The target is a bacterial protein of the nuclear transport factor 2 family.

Target sequence: MAKPSAEDRFAIADLFARYMWAIDGGDVETLVSCFTPDGALESPAVGKYSGRDNIRAFATRFAEFRNRGTELRHVLSNMLIEVDGDTGFAKCYLVVFQVRGGASKLLGPGRYECKLRKEADGEWRFEHRLVVMDHDYELEGI

Starting binder: MTSEERKKDLREKAQKADRELNQATDDGDKEAARKADEEFEKYLKLFAKEAGYSDEEAFVVIVGAM

Predicted structure:
Amino acid sequence: MAKPSAEDRFAIADLFARYMWAIDGGDVETLVSCFTPDGALESPAVGKYSGRDNIRAFATRFAEFRNRGTELRHVLSNMLIEVDGDTGFAKCYLVVFQVRGGASKLLGPGRYECKLRKEADGEWRFEHRLVVMDHDYELEGI
Amino acid sequence: MTSEERKKDLREKAQKADRELNQATDDGDKEAARKADEEFEKYLKLFAKEAGYSDEEAFVVIVGAM
């Protein structure tokens, strides 16, 4: 793995941003489109969602609970990207806030470790998206 | 059992039910999926009550950031 080109760096950063806006906005199909057809979303807490159909099912449930009045803000930092041809790896820190009723609460910190693929259409997608929570989450006022 | 121990136990049971739902869905086992979904809803509601969360808040606490 080596330092990415500027083009690949920006494209991968845009992929991460597109996912985070999609999950925070309840945009199920955009979230699903961020994955390769056989890609996986994984959390040690709730397991692995393999393939776009399973990821869509998760994203739909997540959006339904969001629509009941719980909005999140996924904030990423310290993104480190490595690329070798059409294969990539990225890791970053994550902090999640809940916004509800004019107030904000910290959900918790964590990180992403992602395996990426540049597909034949020239787009970077998640082949494997691992989220690691640093501890059991609680909602804390700010 | 303390309230903190009850919350941890209920959270873990909800998370386990969600993993079971995923596996049942992958297996095409609709009955197992229905049972796992019912278990998830059961423990979600119990955790929400113990922790003083709405169901929506409990959901994101149980599932975490994705």

All structures and changes in binding here come from a computer model's assessment of each variant's interface, not from experiment.

Trial 1. What do R19E and V61F do to the starting binder?

Prediction: The variant is predicted to bind worse. In helix 1, R19 lies against target V46 and G47 and hydrogen-bonds to the backbone of target A45, whereas glutamate only grazes V46. In helix 3, the larger F61 rests on target Y137 instead of L139. Either mutation could be responsible. The starting binder remains the parent, the best design so far and the basis for the next trial.

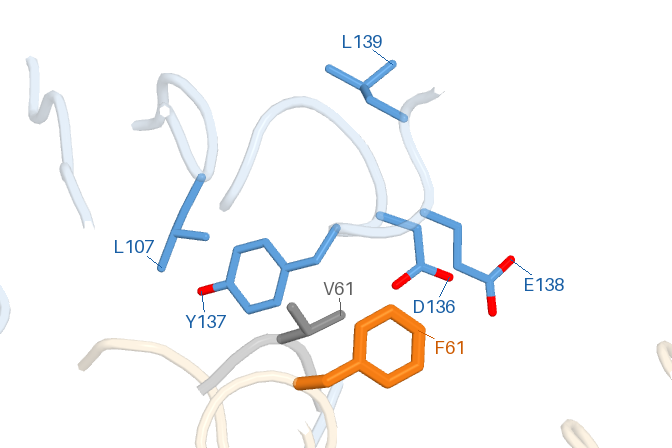
V61F near target Y137 and L139, with the old side chain gray, the new one orange and target residues blue. The close-ups each come from a single predicted structure, whose polar contacts are dashed; some don't hold up in repeat predictions, and the text doesn't count them.

Trial 2. How does the binder fare with T25S and E57D?

Prediction: It is predicted to bind more tightly. Position 25 in helix 1 only brushes target N54 with either side chain. In helix 3, D57 keeps the salt bridge to target R100 and the packing on L139, and adds hydrogen bonds to target T70 and Q98. The shorter acid may fit this polar patch better, though the mutations are not tested separately. Both are carried forward.

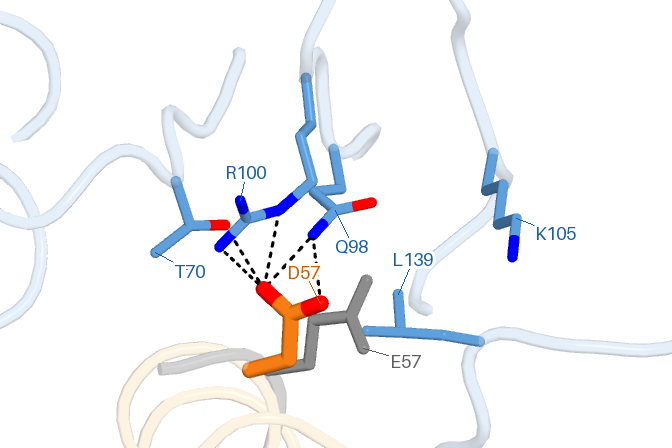
E57D beside target T70, Q98, R100 and L139.

Trial 3. What about E56Q, in helix 3?

Prediction: This mutation is expected to help. E56 forms a salt bridge with target R100 and touches F65, R68 and T70, while the neutral glutamine lies against target E64. Helix 1 adjusts too: binder K7 pairs with target E138, S25 bonds to target N54, and D26 switches to target S50. The benefit may come from this wider resettling. Q56 joins the parent.

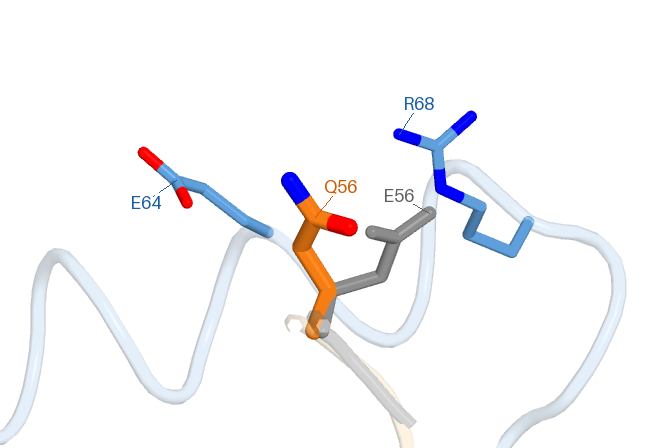
E56Q near target E64 and R68, with the old binder laid onto the new pose.

Trial 4. What happens with G64V, in the binder's C-terminal tail?

Prediction: Binding is predicted to stay about the same. Glycine hardly reaches target F62 and Y137, and valine settles against target M133 and Y137. There seems to be room for a side chain but little reward for it, so the parent keeps G64.

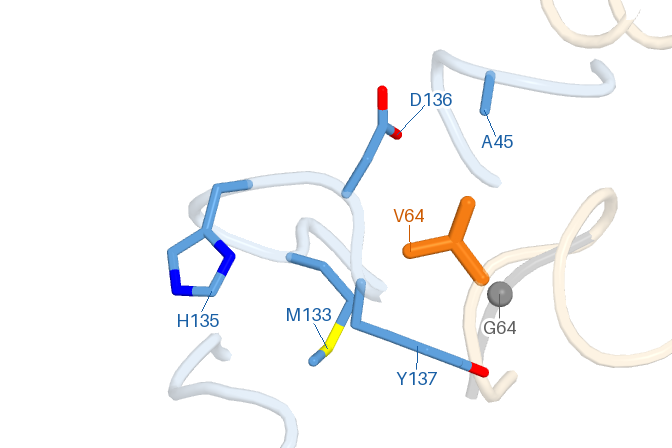
G64V beside target M133 and Y137.

Trial 5. What is the effect of R11E, D18I and A65Q together?

Prediction: They are predicted to weaken binding greatly. In helix 1, reversing the charge of R11 breaks its salt bridge to target D136, and I18 still touches target V46 but cannot hydrogen-bond to Y49. In the tail, A65 nestles against target V96 and M133, while the longer glutamine reaches target L94, L107 and Y137 instead. Any of these changes could contribute, and none is kept.

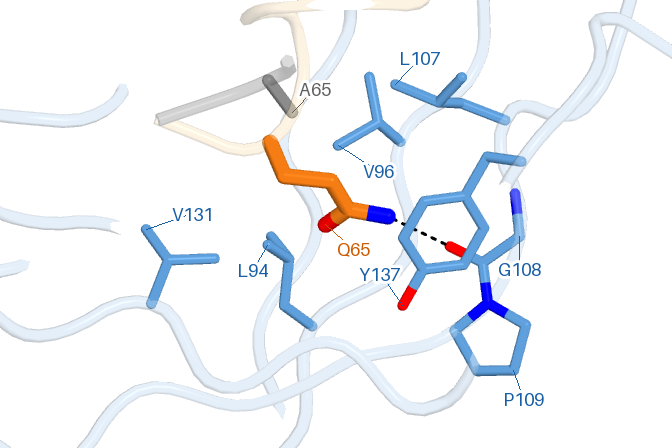
A65Q among target L94, V96, L107 and Y137.

Trial 6. How do D57E and M66F compare with the parent?

Prediction: The pair is predicted to bind far worse. In the parent, D57 touches target F65, L139 and I142, and the terminal M66 sits in a pocket of target L41, S43, Y49, F58 and V131. The variant cannot be placed reliably on the target, so its contacts offer no explanation. Both mutations are dropped.

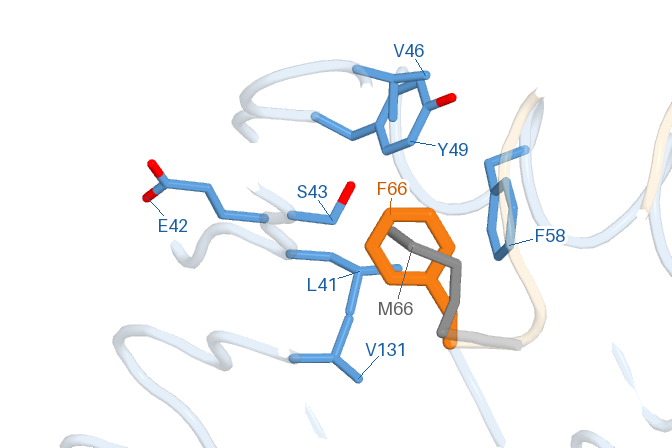
M66F with target L41, S43, Y49, F58 and V131.

Trial 7. What does M66Y do by itself?

Prediction: It is expected to hurt badly. Methionine fills the largely hydrophobic pocket while its backbone bonds to target Y19. With tyrosine, the binder's placement is uncertain. A rigid ring tipped with a hydroxyl may be hard to bury here, but that is only an inference. M66 stays.

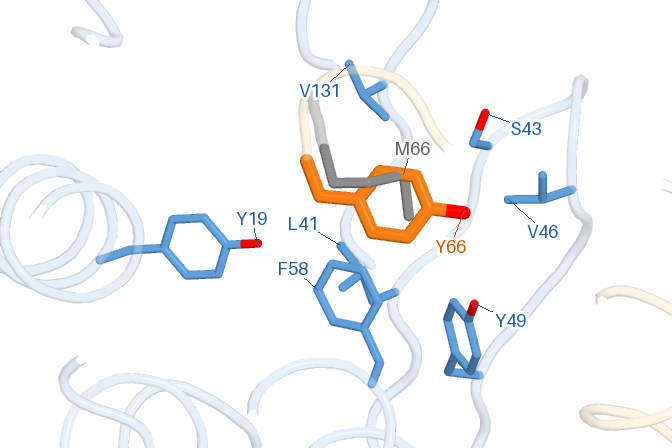
M66Y with target Y19, L41, Y49 and F58.

Trial 8. What about M66V?

Prediction: Much weaker binding is predicted. The backbone still bonds to target Y19, but valine touches target I23, F58 and F62, giving up L41, S43, Y49 and V131. This short, branched side chain probably leaves much of the pocket empty. The parent is unchanged.

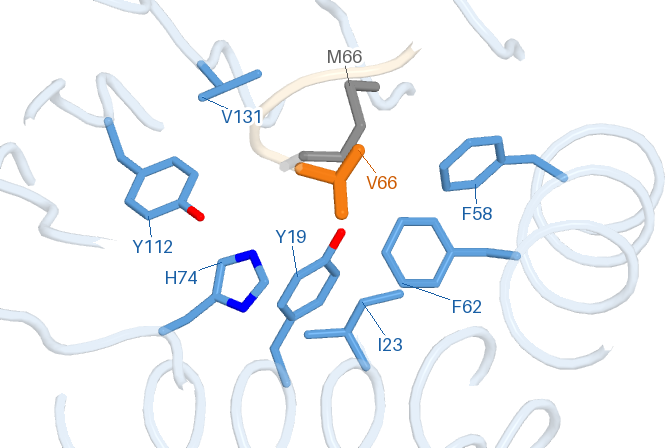
M66V among target Y19, I23, F58 and F62.

Trial 9. What follows from K7Y with M66I?

Prediction: This variant is predicted to bind much more weakly. In helix 1, Y7 trades lysine's salt bridge to target E138 for contact with target I142. I66 keeps target L41, F58 and V131 but misses S43 and Y49, as valine does. Branching near the backbone may suit the pocket poorly, although the lost charge pair could also matter. Neither mutation is kept.

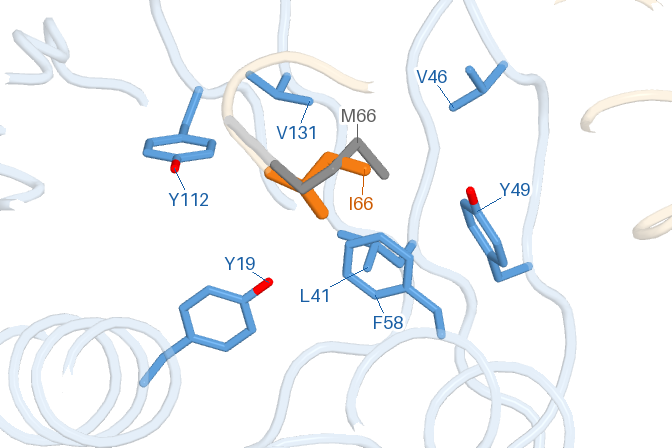
M66I among target L41, Y49, F58 and V131.

Trial 10. How does D57E fare alongside G64V?

Prediction: The combination is predicted to be very harmful. E57 stays on target L139 and meets Q98, but leaves F65 and I142. V64 touches target M133. Since G64V alone makes little difference to this same parent, the longer acid is the likelier cause, by itself or in combination with valine. The parent retains D57 and G64.

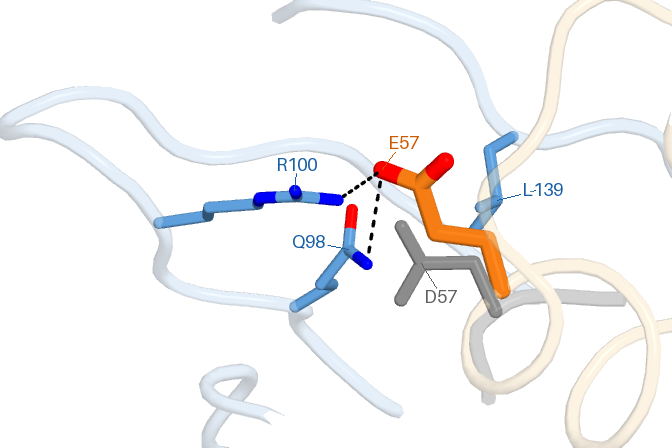
D57E near target Q98, R100 and L139, with the old binder laid onto the new pose.

Trial 11. What do Y53W, D57E and A65S do?

Prediction: They are expected to hurt considerably. In the loop before helix 3, W53 still touches target L139 but loses tyrosine's hydrogen bond to its backbone. E57 gains a salt bridge to target R68, and S65 hydrogen-bonds to target H74 and Y137 while leaving V96. Binder V60 also loses its backbone bond to target Y137. The new polar contacts apparently fail to cover the losses, and the set is discarded with no single cause identified.

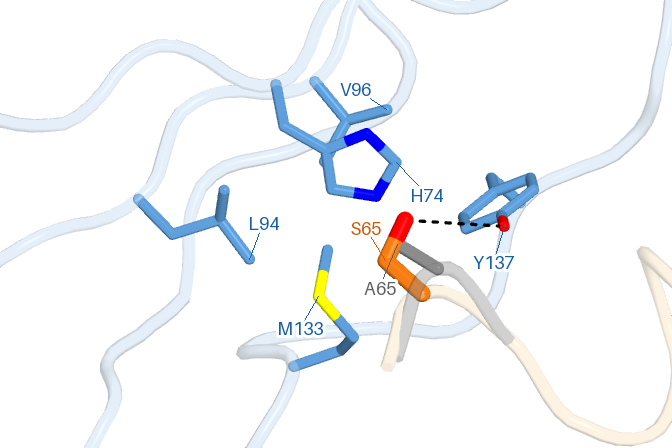
A65S beside target H74, V96, M133 and Y137.

Trial 12. What happens with E4H, early in helix 1?

Prediction: It is predicted to weaken binding sharply. E4 sits near the like-charged target E138, and histidine makes no lasting contact. Removing a repulsion might seem useful, but binder K7 loses its salt bridge to target E138, and the hydrogen bonds of binder S25 and D26 are lost or rerouted. These shifts do not clearly explain so large an effect. E4 stays.

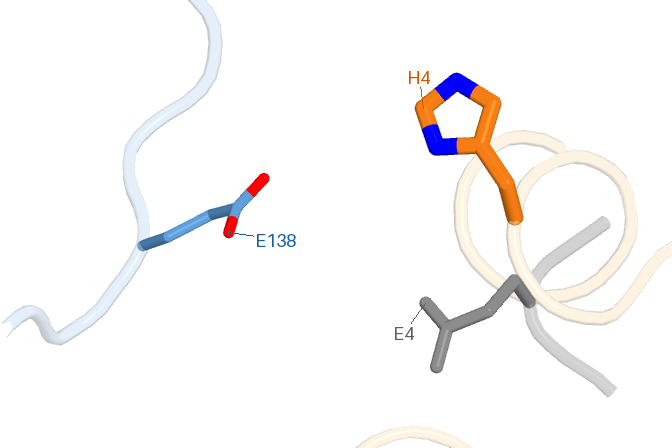
E4H near target E138.

Trial 13. How about N22S and D26Q, further along helix 1?

Prediction: The variant is predicted to bind worse. N22 bonds to the backbone of target V46 and rests on K48 and Y49. Serine bonds to the backbone of target K48 instead and loses Y49. Q26 gives up aspartate's hydrogen bond to target S50 and only skims K48. The helix probably fits this target strand less closely, and neither mutation is adopted.

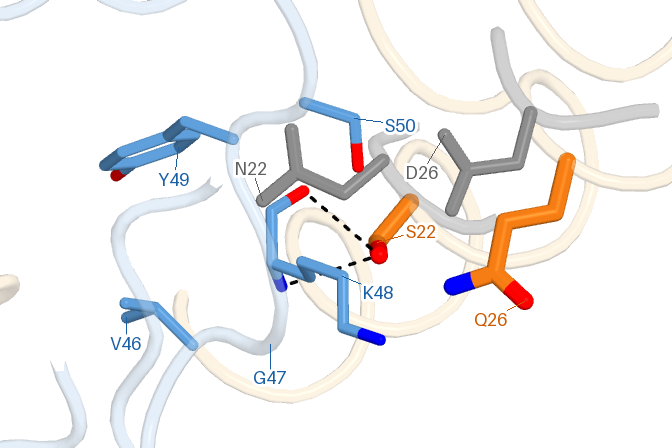
N22S and D26Q along target V46, G47, K48, Y49 and S50.

Trial 14. What comes of Q15R, D18M and Q56E?

Prediction: Together they are predicted to strengthen binding greatly. In helix 1, R15 keeps target A45, leaves V46 and gains a salt bridge to target D136. M18 stays on target V46 and replaces a hydrogen bond to Y49 with packing against it. E56, the original residue, touches target R68 and E64 despite sharing the latter's charge. Given trial 3, the new charge pair and hydrophobic packing in helix 1 are plausible sources of the gain, but neither is isolated. All three mutations enter the parent.

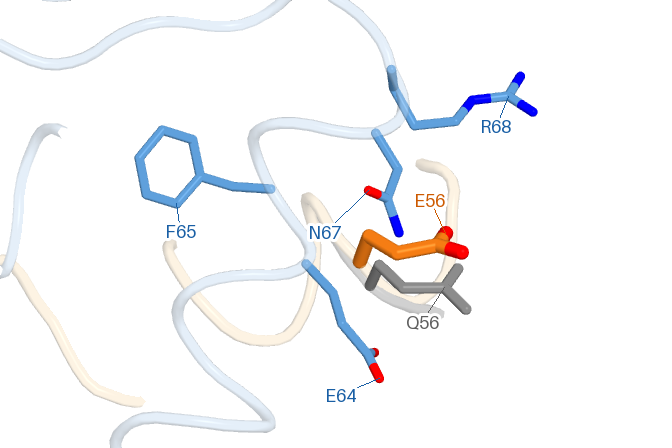
Q56E beside target E64, F65 and R68.

Trial 15. How does this parent respond to R15L, S25T and E41D?

Prediction: It is predicted to bind far more weakly. L15 touches target A45 and V46 but cannot pair with D136. T25 loses serine's hydrogen bond to target N54. In helix 2, shortening E41 to aspartate breaks the salt bridge to target R61. Each mutation removes a polar link, so the cost may be shared. None is carried forward.

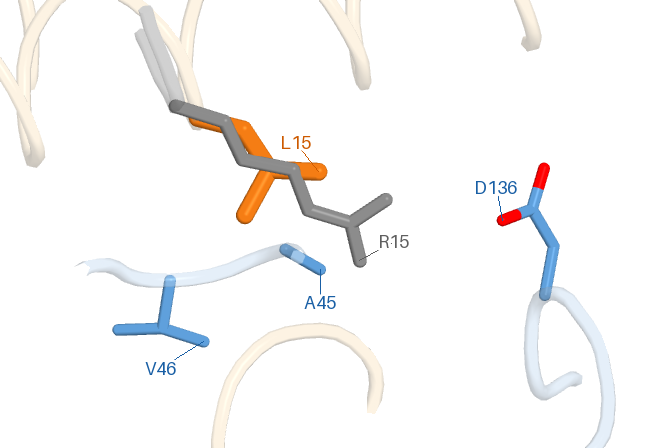
R15L near target A45, V46 and D136.

Trial 16. What is the effect of V63Y, at the end of helix 3?

Prediction: The mutation is predicted to be very harmful. Valine fits against target V46 and F62. Tyrosine keeps V46, trades F62 for target F58 and hydrogen-bonds to target Y49. Meanwhile, binder S25 and D26 lose their bonds to target N54 and S50, suggesting that the bulky ring nudges helix 1 out of place. V63 is retained.

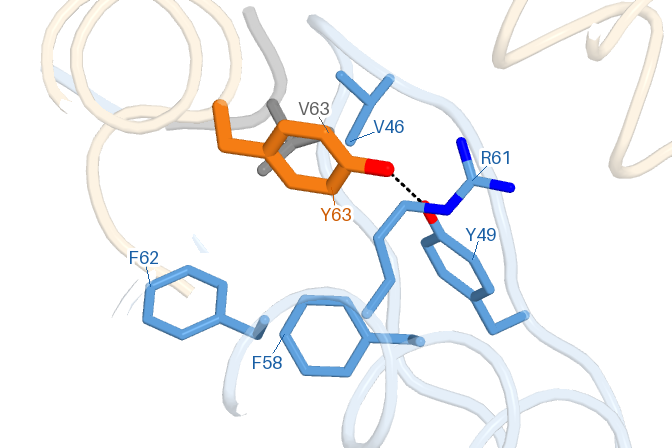
V63Y among target V46, Y49, F58 and F62.

Trial 17. What does M66F do alone in the current parent?

Prediction: It is predicted to be harmless, with no clear gain. Phenylalanine preserves methionine's pocket contacts and backbone bonds to target Y19 and Y112, and also reaches target E42 and V46. The pocket can apparently hold a plain aromatic ring, so the outcome of trial 6 may reflect D57E or the earlier parent. M66 remains.

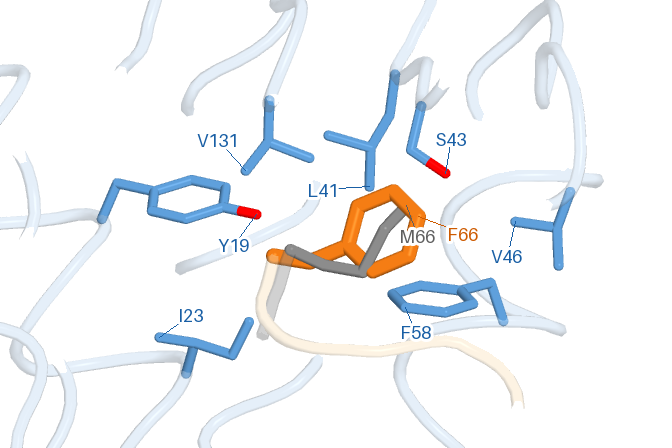
M66F among target Y19, L41, S43, V46 and F58.

Trial 18. What about E41Q with E56I?

Prediction: Little change in binding is expected. Q41 loses the salt bridge to target R61. I56 removes the like charge beside target E64, keeps touching E64 and R68, and adds packing on target R61 and F65. The effects may cancel, or both may be small. The parent stays as it is.

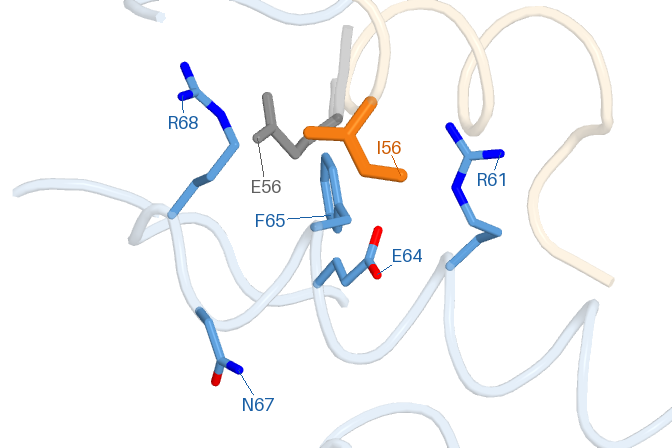
E56I beside target R61, E64, F65 and R68.

Trial 19. How do D57Q and V61A fare?

Prediction: The variant is predicted to bind about as well as the parent. Q57 exchanges aspartate's hydrogen bond to target T70 for bonds to the backbone of target E140 and I142. A61, though smaller than valine, still reaches target L139. Position 57 thus seems able to do without a charge in this setting. Neither mutation is kept.

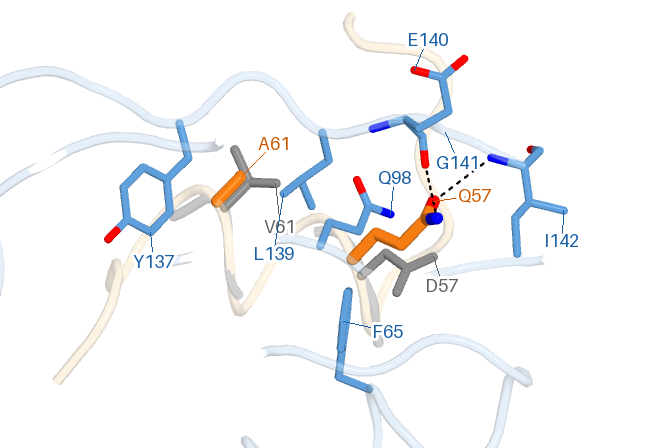
D57Q and V61A near target F65, L139, E140 and I142.

Which design is best overall?

It is the parent made in trial 14, which is predicted to bind far better than the starting binder. It carries Q15R, D18M, T25S and E57D, with position 56 back at glutamate.

Final binder: MTSEERKKDLREKARKAMRELNQASDDGDKEAARKADEEFEKYLKLFAKEAGYSDEDAFVVIVGAM

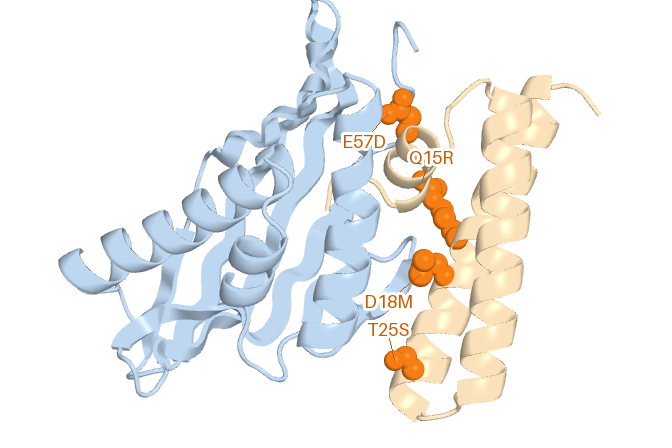
The whole final complex, with the target pale blue, the binder pale orange and the side chains that differ from the start as orange spheres.

What does this target want from a binder?

The predictions favor a hydrophobic side chain at binder position 66 that spans the pocket of target L41, S43, Y49, F58 and V131, with its backbone bonded to target Y19 and Y112. Methionine serves, as does phenylalanine in the final design. Nearby, the small binder A65 fits against target H74, V96 and M133. Binder F59, V60 and V63 gather around target F62, while binder Y53, D57 and V61 hold target L139.

Along helix 1, the favored design has arginines at 11 and 15 facing target D136, methionine at 18 on target V46 and Y49, and hydrogen bonds from R19, N22, S25 and D26 to target A45, V46, N54 and S50, respectively. Most of that evidence comes from combined mutations. Binder position 56 appears tolerant of acidic, neutral polar and hydrophobic side chains, and position 57 takes aspartate, or glutamine when paired with A61.

The predictions argue against valine, tyrosine and probably isoleucine at binder position 66, tyrosine at 63, histidine at 4 and probably glutamate at 57. They also disfavor combinations that strip polar links from helix 1, even when new contacts appear elsewhere.